Engineer: An arginine juts from a helix of the target, a Streptomyces response regulator transcription factor, between a glutamate and a second arginine on neighbouring turns. A nanobody is modelled against that face.

The target sequence is MDHPPVIDEVELRILRLLCEGLGEAAIGRRVGLGHRTVQRRMRNLMTRWQVSGRVALGARAQELGLLSASGKG

The starting nanobody is EVQLVESGGGLVQAGGSLRLSCAASGFTSIIPIMYWYRQAPGKEREWVAAIYGGGVTVYADSVKGRFTISRDNSKNTVYLQMNSLKPEDTAVYYCNVLTLDDDVDASTYWGQGTQVTVSS

Backbone model:
Amino acid sequence: MDHPPVIDEVELRILRLLCEGLGEAAIGRRVGLGHRTVQRRMRNLMTRWQVSGRVALGARAQELGLLSASGKG
Amino acid sequence: EVQLVESGGGLVQAGGSLRLSCAASGFTSIIPIMYWYRQAPGKEREWVAAIYGGGVTVYADSVKGRFTISRDNSKNTVYLQMNSLKPEDTAVYYCNVLTLDDDVDASTYWGQGTQVTVSS
Repeated sequence: MDHPPVIDEVELRILRLLCEGLGEAAIGRRVGLGHRTVQRRMRNLMTRWQVSGRVALGARAQELGLLSASGKG
Repeated sequence: EVQLVESGGGLVQAGGSLRLSCAASGFTSIIPIMYWYRQAPGKEREWVAAIYGGGVTVYADSVKGRFTISRDNSKNTVYLQMNSLKPEDTAVYYCNVLTLDDDVDASTYWGQGTQVTVSS
């Protein structure tokens, strides 16, 4: 994967909402994206971070410190 | 008021070193991710390095082994230690931060940039 590991604003919002327990459709409504677009962005992050599934994606985001409102990032 | 101020740029001979700083003010929590980018004249801005809120670092292939990104959360400051500089590293270096607030509103902030010139 030659893409830089840069997180954009939309991806950061998706990750935060995922970790708050929202489903992909609810995330889409909150960030102004369709359900399939949210799924695609999440799959791209999963590939980039080499994780499978929503729980692992959220855990990796927390481990990386991307969810600053939850304390230590 | 949110403010990013870069410093530490200058003129240096090839093989030399510089340390860039970016002081971030106006933030109320640990910044989730901080970046360095650079832009040479006539070229697109390119990503150089990232440091996550948890301390994990990632580098562009062109700078691996020569540059080190670090952060001091007590000062909300990110650094870029640049060693073994090459003329190809000549660029304006920009600090960039990405944040969230409590309403899950994300924001991107850029500094004004600091010039690095590497002479042969």

How should I read the comparisons?

Analyst: Every structure and binding verdict here is computed, not measured. Numbering runs sequentially along each chain, with no antibody scheme. Each mutant carries replacements in the nanobody and is compared with the template, the best design so far.

Engineer: How does the mutant with leucine in place of both Pro32 and Ile33, and isoleucine in place of Tyr52, fare?

Analyst: It is predicted to fare worse. Both CDR1 residues originally rest on the target's Leu66, while Tyr52 in CDR2 lies against Leu64 and Leu66 and hydrogen-bonds to Pro5's backbone. The mutant has no reliable placement, so the blame cannot be divided.

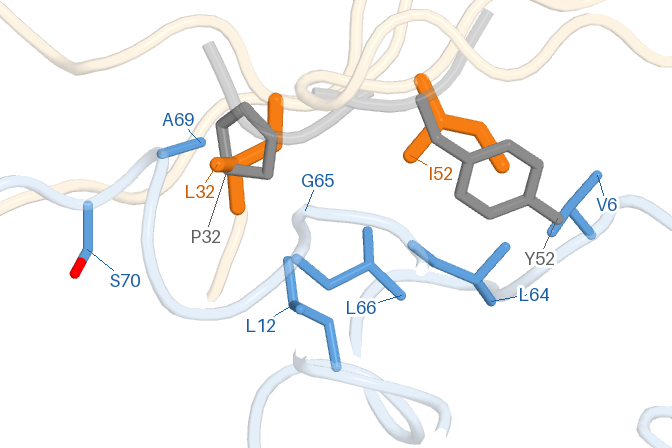
Isoleucine at 52 and leucine at 32 near target Leu64 and Leu66, with old side chains gray, new ones orange and target residues blue. The close-ups each come from a single predicted structure, whose polar contacts are dashed; only those that persist from model to model count as bonds in the text.

Engineer: Briefly: glycine in place of Leu98, and binding?

Analyst: Greatly impaired, in the prediction. This CDR3 leucine nestles against the target's Ile7, Asp8, Glu9 and Leu12. Glycine presumably leaves a hollow there, and no dependable binding arrangement emerges.

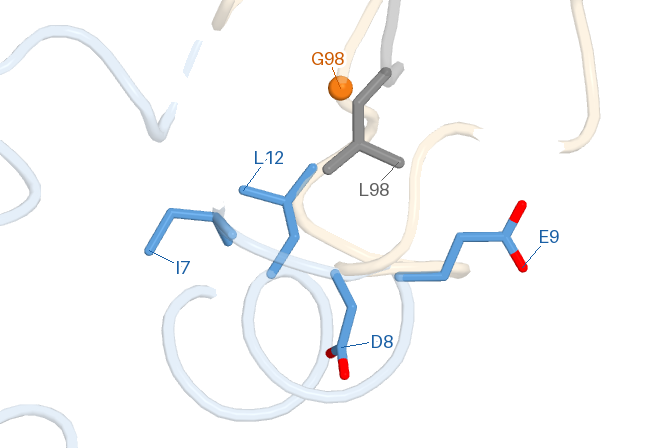
Glycine at 98, overlaid on the template's pose, with target Ile7, Asp8, Glu9 and Leu12.

Engineer: Is tryptophan in place of Tyr52 favourable?

Analyst: No, it is predicted to be strongly unfavourable, with the docking uncertain. Tryptophan stays aromatic, but lacks the hydroxyl and may be too broad for the space by the target's Pro5, Leu64 and Leu66.

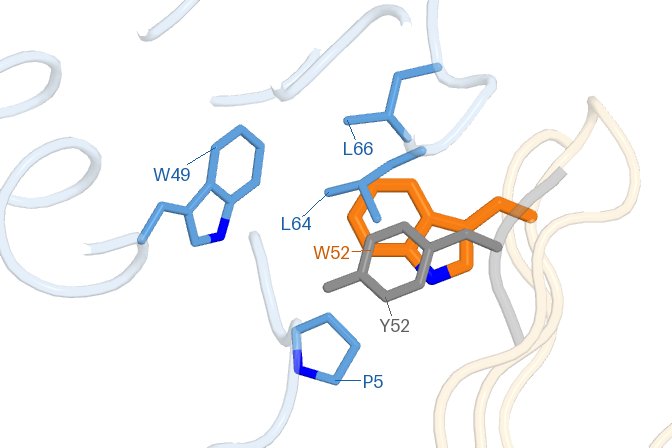
Tryptophan at 52 with target Pro5, Trp49, Leu64 and Leu66.

Engineer: How do phenylalanine in place of Tyr35, serine in place of Gly54 and arginine in place of Leu98 fare?

Analyst: Far worse, by prediction, with no settled pose. Tyr35 in CDR1 touches the target's Val6 and hydrogen-bonds to Ile7's backbone, which phenylalanine's ring cannot do. Gly54 in CDR2 pairs backbones with target Leu64, and arginine brings charge to a partly greasy spot. No single cause is isolated.

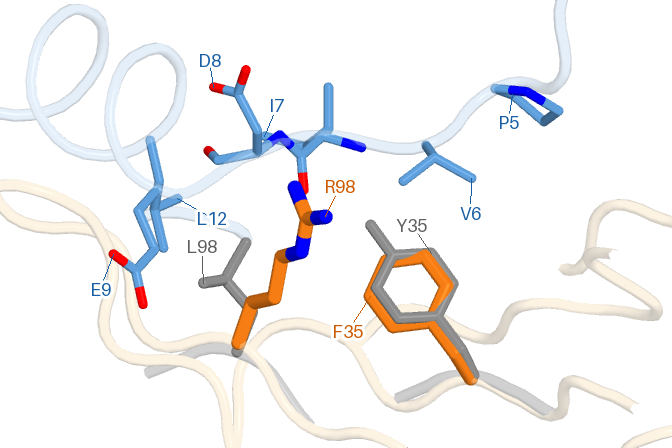
Arginine at 98 and phenylalanine at 35, overlaid on the template's pose, near target Val6, Ile7 and Leu12.

Engineer: What does lysine in place of Tyr52 do to binding?

Analyst: It sharply impairs predicted binding and leaves the nanobody's position unresolved. A flexible, charged chain is probably a poor substitute for a ring against the target's two leucines.

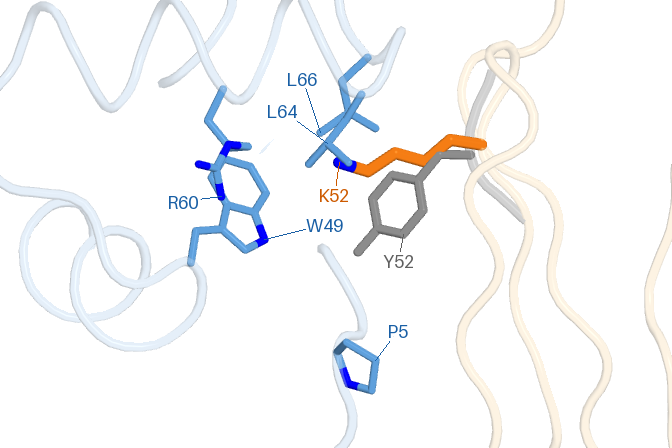
Lysine at 52, overlaid on the template's pose, with target Pro5, Leu64 and Leu66.

Engineer: Are aspartate in place of Tyr35, alanine in place of Tyr52 and valine in place of Gly53 favourable?

Analyst: No, the prediction is very unfavourable, without a credible pose. Both tyrosine rings go, and Gly53, whose backbone bonds to the target's Leu64, gains a branched side chain. Any of these could matter.

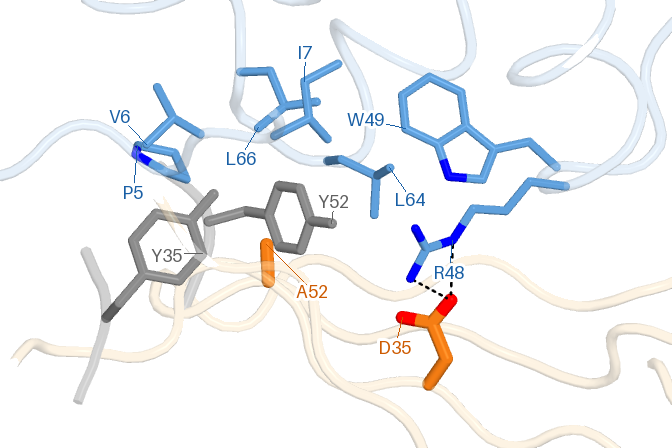
Alanine at 52 and aspartate at 35 near target Val6, Ile7, Leu64 and Leu66.

Engineer: How does arginine in place of Pro32 fare?

Analyst: It is predicted to fare better, and becomes the template. Proline touches only the target's Leu66. Arginine reaches Leu12 and Leu67 too, and hydrogen-bonds to the backbones of Leu66 and Ser68. Those gains apparently outweigh the like charge of nearby target Arg16 and a lost contact between the nanobody's Leu100 and target Arg13.

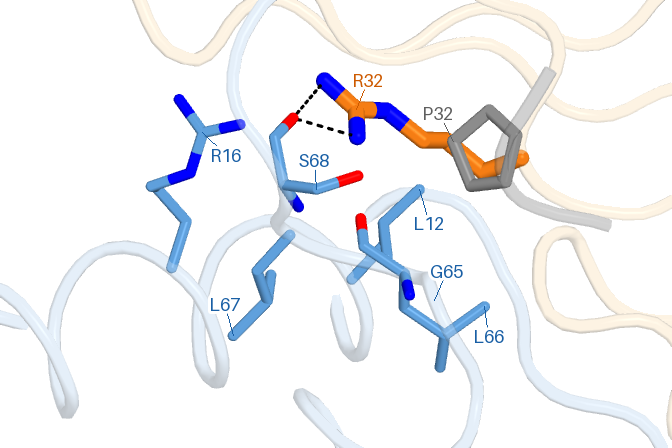
Arginine at 32 with target Leu12, Arg16, Leu66, Leu67 and Ser68.

Engineer: Briefly: aspartate in place of Val104?

Analyst: Essentially no predicted effect on binding, so the template stays. This CDR3 position keeps its backbone bond to the target's Arg13 but stops packing against it. A new salt bridge to Arg16 may be offset by the negative charge of nearby Glu20.

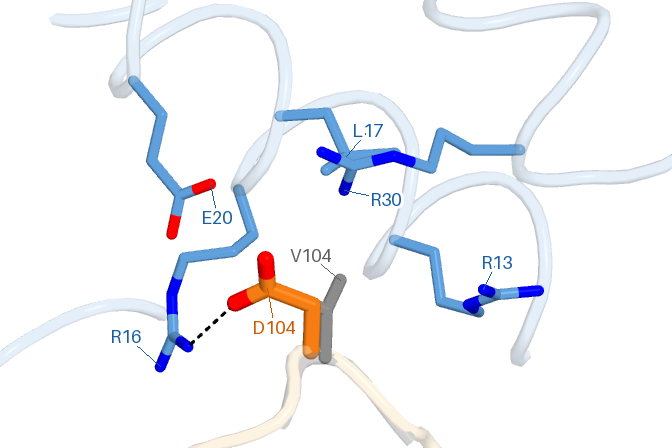
Aspartate at 104 with target Arg13, Arg16, Leu17 and Glu20.

Engineer: Are aspartate in place of Tyr35, lysine in place of Leu98 and isoleucine in place of Asp102 favourable?

Analyst: No, they are predicted to be unfavourable. Position 35 loses its bond to the target's Ile7 and only grazes Val6, while lysine gives up Glu9 and Leu12. Position 102 gains a backbone bond to Arg16, seemingly too little compensation.

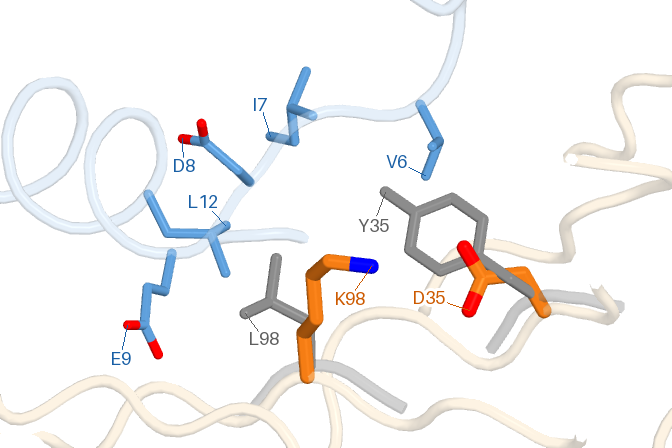
Lysine at 98 and aspartate at 35 near target Val6, Ile7, Asp8 and Leu12.

Engineer: How do serine in place of Gly54 and glycine in place of Asp103 fare?

Analyst: Better, by prediction, and both enter the template. Serine keeps the backbone pairing with the target's Leu64, adding a hydrogen bond and packing there. Position 103, previously just brushing Arg30, now bonds through its backbone to Arg16, though the nanobody's Val104 stops packing against Arg13. Either replacement could account for the gain.

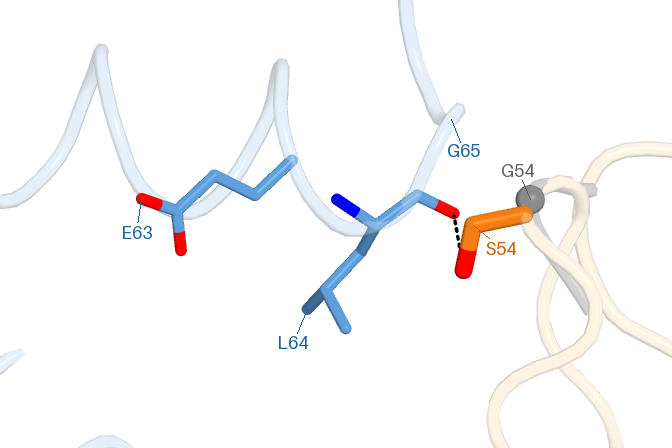
Serine at 54 with target Glu63, Leu64 and Gly65.

Engineer: What do threonine in place of Tyr52 and aspartate in place of Ser54 do to binding?

Analyst: They impair it, in the model. Threonine bonds to the target's Leu64 backbone but no longer reaches Pro5 or Leu66. Aspartate trades serine's bonds with Leu64 for a touch on Gly65. The nanobody's Gly53 and Ile33 also lose contacts, suggesting a wider loosening.

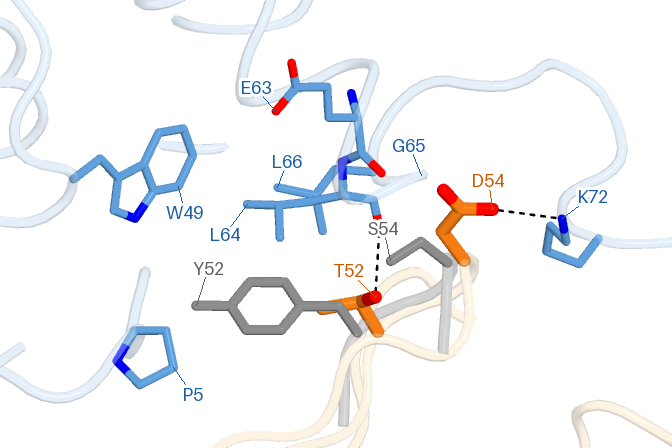
Threonine at 52 and aspartate at 54 near target Pro5, Leu64, Gly65 and Leu66.

Engineer: Are asparagine in place of both Gly53 and Leu100, and glycine in place of Ser107, favourable?

Analyst: No, markedly unfavourable in the prediction, with no trustworthy pose. Leu100 covers the target's Leu12 and Arg16, so a polar amide may suit it poorly. Ser107 hardly meets Glu9, but neither its replacement nor that of Gly53 can be cleared.

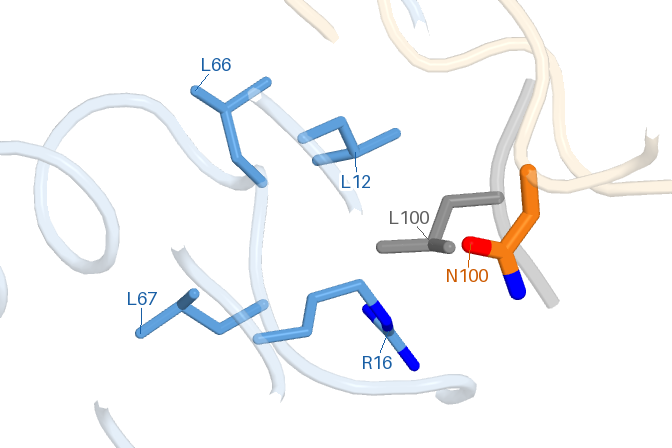
Asparagine at 100 with target Leu12, Arg16, Leu66 and Leu67.

Engineer: How do histidine in place of Leu98 and methionine in place of Leu100 fare?

Analyst: They are predicted to fare worse. Methionine keeps the target's Leu12 and Arg16 and adds Arg13. Histidine bonds to Glu9's backbone but abandons Ile7 and Leu12, and the nanobody's Tyr52 leaves target Leu66. Lost hydrophobic packing is a plausible cause.

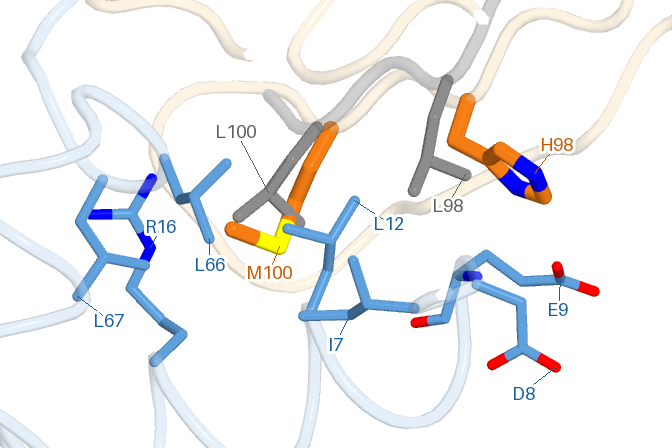
Histidine at 98 and methionine at 100 near target Ile7, Glu9, Leu12 and Arg16.

Engineer: Briefly: isoleucine in place of Leu98, with tryptophan in place of Leu100?

Analyst: Predicted binding is badly impaired, and the docking is uncertain. Both leucines touch the target's Leu12. Their replacements are hydrophobic too, so earlier branching or extra bulk may be the problem.

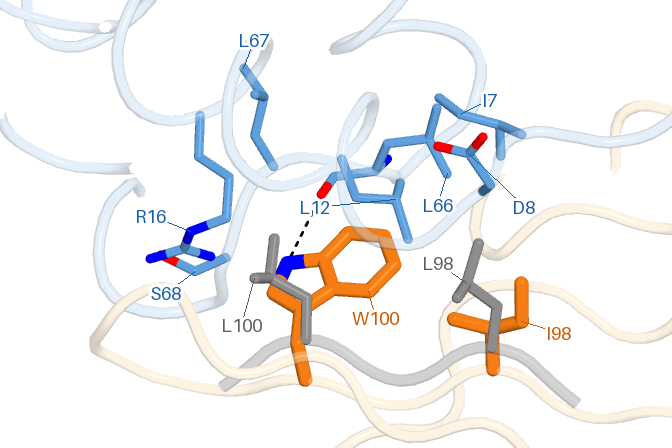
Tryptophan at 100 and isoleucine at 98 near target Ile7, Leu12 and Arg16.

Engineer: Are isoleucine in place of both Leu98 and Ala106, and valine in place of Thr99, favourable?

Analyst: No, they are predicted to be very unfavourable, with no firm placement. Thr99 only skims the target's Leu12, while Ala106 fits against Glu9 and Arg13, perhaps with little spare room. Isoleucine at 98 recurs, but never alone, so it remains only a suspect.

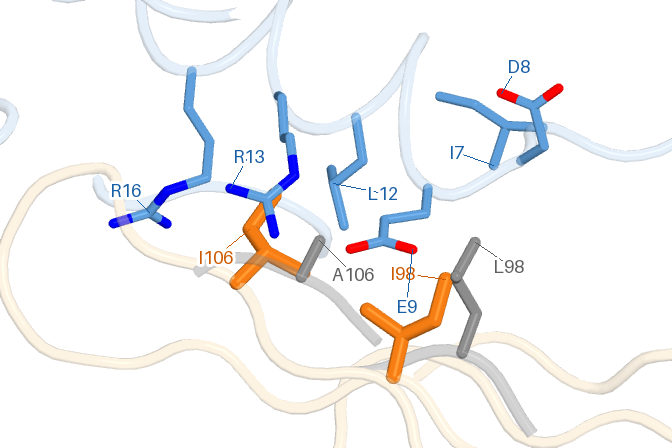
Isoleucines at 106 and 98 near target Ile7, Glu9, Leu12 and Arg13.

Engineer: How do leucine in place of Gly53, glutamine in place of Val56 and aspartate in place of Val104 fare?

Analyst: Better, by prediction, and all three join the template. Leucine swaps a backbone bond with the target's Leu64 for packing on Gly65, and glutamine keeps valine's contact with Leu64. Aspartate now forms salt bridges with Arg13 and Arg30, and the nanobody's Arg32 gains a bond to target Gly65. The charge pairing looks helpful, but this aspartate alone was neutral in an earlier template, so the credit stays with the group.

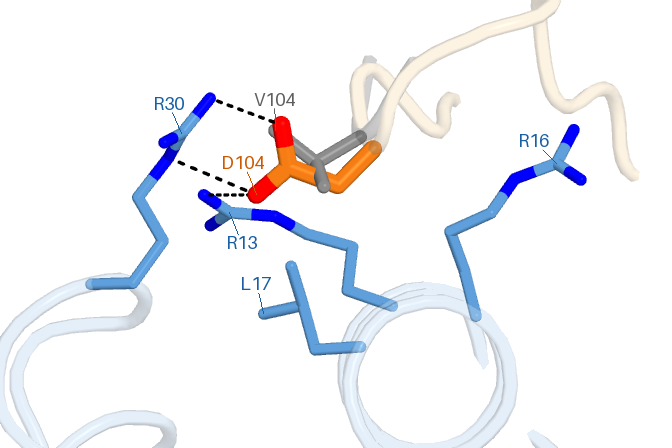
Aspartate at 104 with target Arg13, Arg16, Leu17 and Arg30.

Engineer: What do tyrosine in place of Asp101 and valine in place of Thr108 do to binding?

Analyst: They severely impair it, in the prediction. Local contacts do not explain this: position 101 keeps its backbone bond to the target's Arg16, and valine sits closer against Glu9. Despite gains elsewhere, the nanobody's Arg32 loses its bond to target Leu66 and its packing with Leu67, which may contribute.

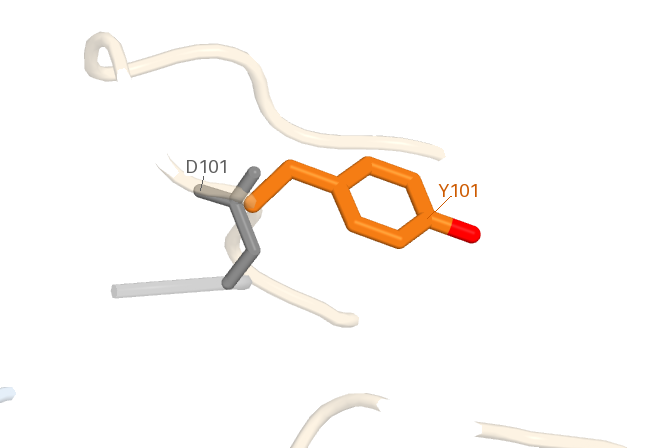
Tyrosine at 101, with no target residue near enough to draw.

Engineer: Is aspartate in place of Val58 favourable?

Analyst: Yes, it is predicted to be favourable and enters the template. The contacts do not show why. This CDR2 position rests on the target's Pro5 either way, while the nanobody's Tyr52 loses its bond to Pro5 and Leu98 loses contact with target Glu9.

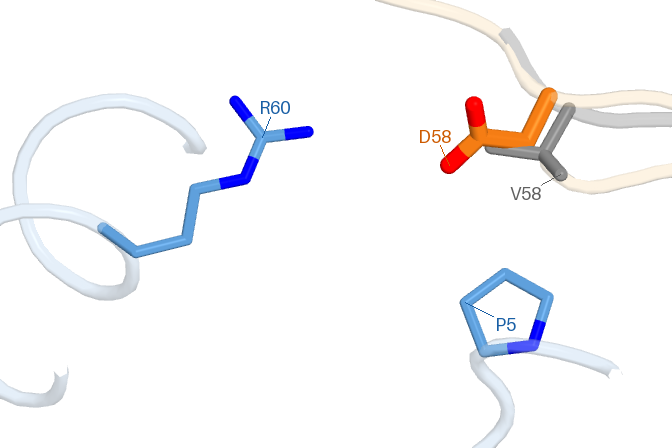
Aspartate at 58 with target Pro5 and Arg60.

Engineer: How does tryptophan in place of Thr108 fare?

Analyst: It is predicted to fare far worse. Threonine touches the target's Glu9, while tryptophan bonds to it and also covers Ile7 and Asp8. However, the nanobody's Arg32, Gln56 and Asp102 lose hydrogen bonds to target Ser68, Glu63 and Ser70, respectively. The bulky ring may shift the whole fit.

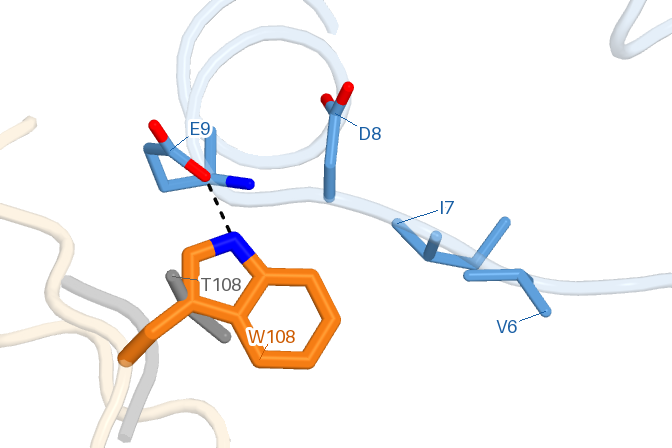
Tryptophan at 108 with target Val6, Ile7, Asp8 and Glu9.

Engineer: Which design is best overall?

Analyst: The template carrying Arg32, Leu53, Ser54, Gln56, Asp58, Gly103 and Asp104. It is predicted to bind far better than the start, with a confidently modelled interface.

Its sequence is EVQLVESGGGLVQAGGSLRLSCAASGFTSIIRIMYWYRQAPGKEREWVAAIYLSGQTDYADSVKGRFTISRDNSKNTVYLQMNSLKPEDTAVYYCNVLTLDDGDDASTYWGQGTQVTVSS

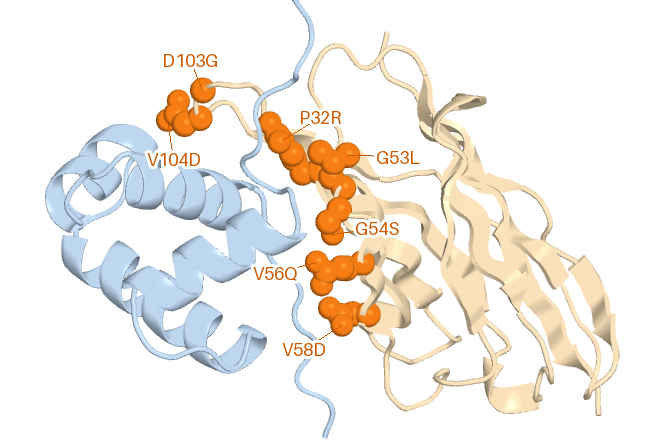
The final complex, with the target pale blue, the nanobody pale orange and side chains that differ from the start as orange spheres.

Engineer: What does this target want from a binder?

Analyst: The predictions favour hydrophobic cover with hydrogen bonds to exposed backbone. On the nanobody, that means Tyr35 and framework Trp47 over the target's Pro4 to Ile7 stretch, and leucines at 98 and 100 around target Leu12. Against the target's loop from Leu64 to Ser68, they favour tyrosine at 52 and arginine at 32, whose long chain both packs and donates hydrogen bonds.

Aspartate at 58 helps for unclear reasons. Serine at 54, glycine at 103, and aspartate at 104 facing the target's arginines have support only in combination, as do Leu53 and Gln56.

The predictions disfavour tryptophan or lysine at 52, glycine at 98 and tryptophan at 108. Every mutant altering Tyr35, Tyr52, Leu98 or Leu100 does worse, though often alongside other replacements. Avoid adding local contacts at the expense of hydrogen bonds elsewhere along the interface.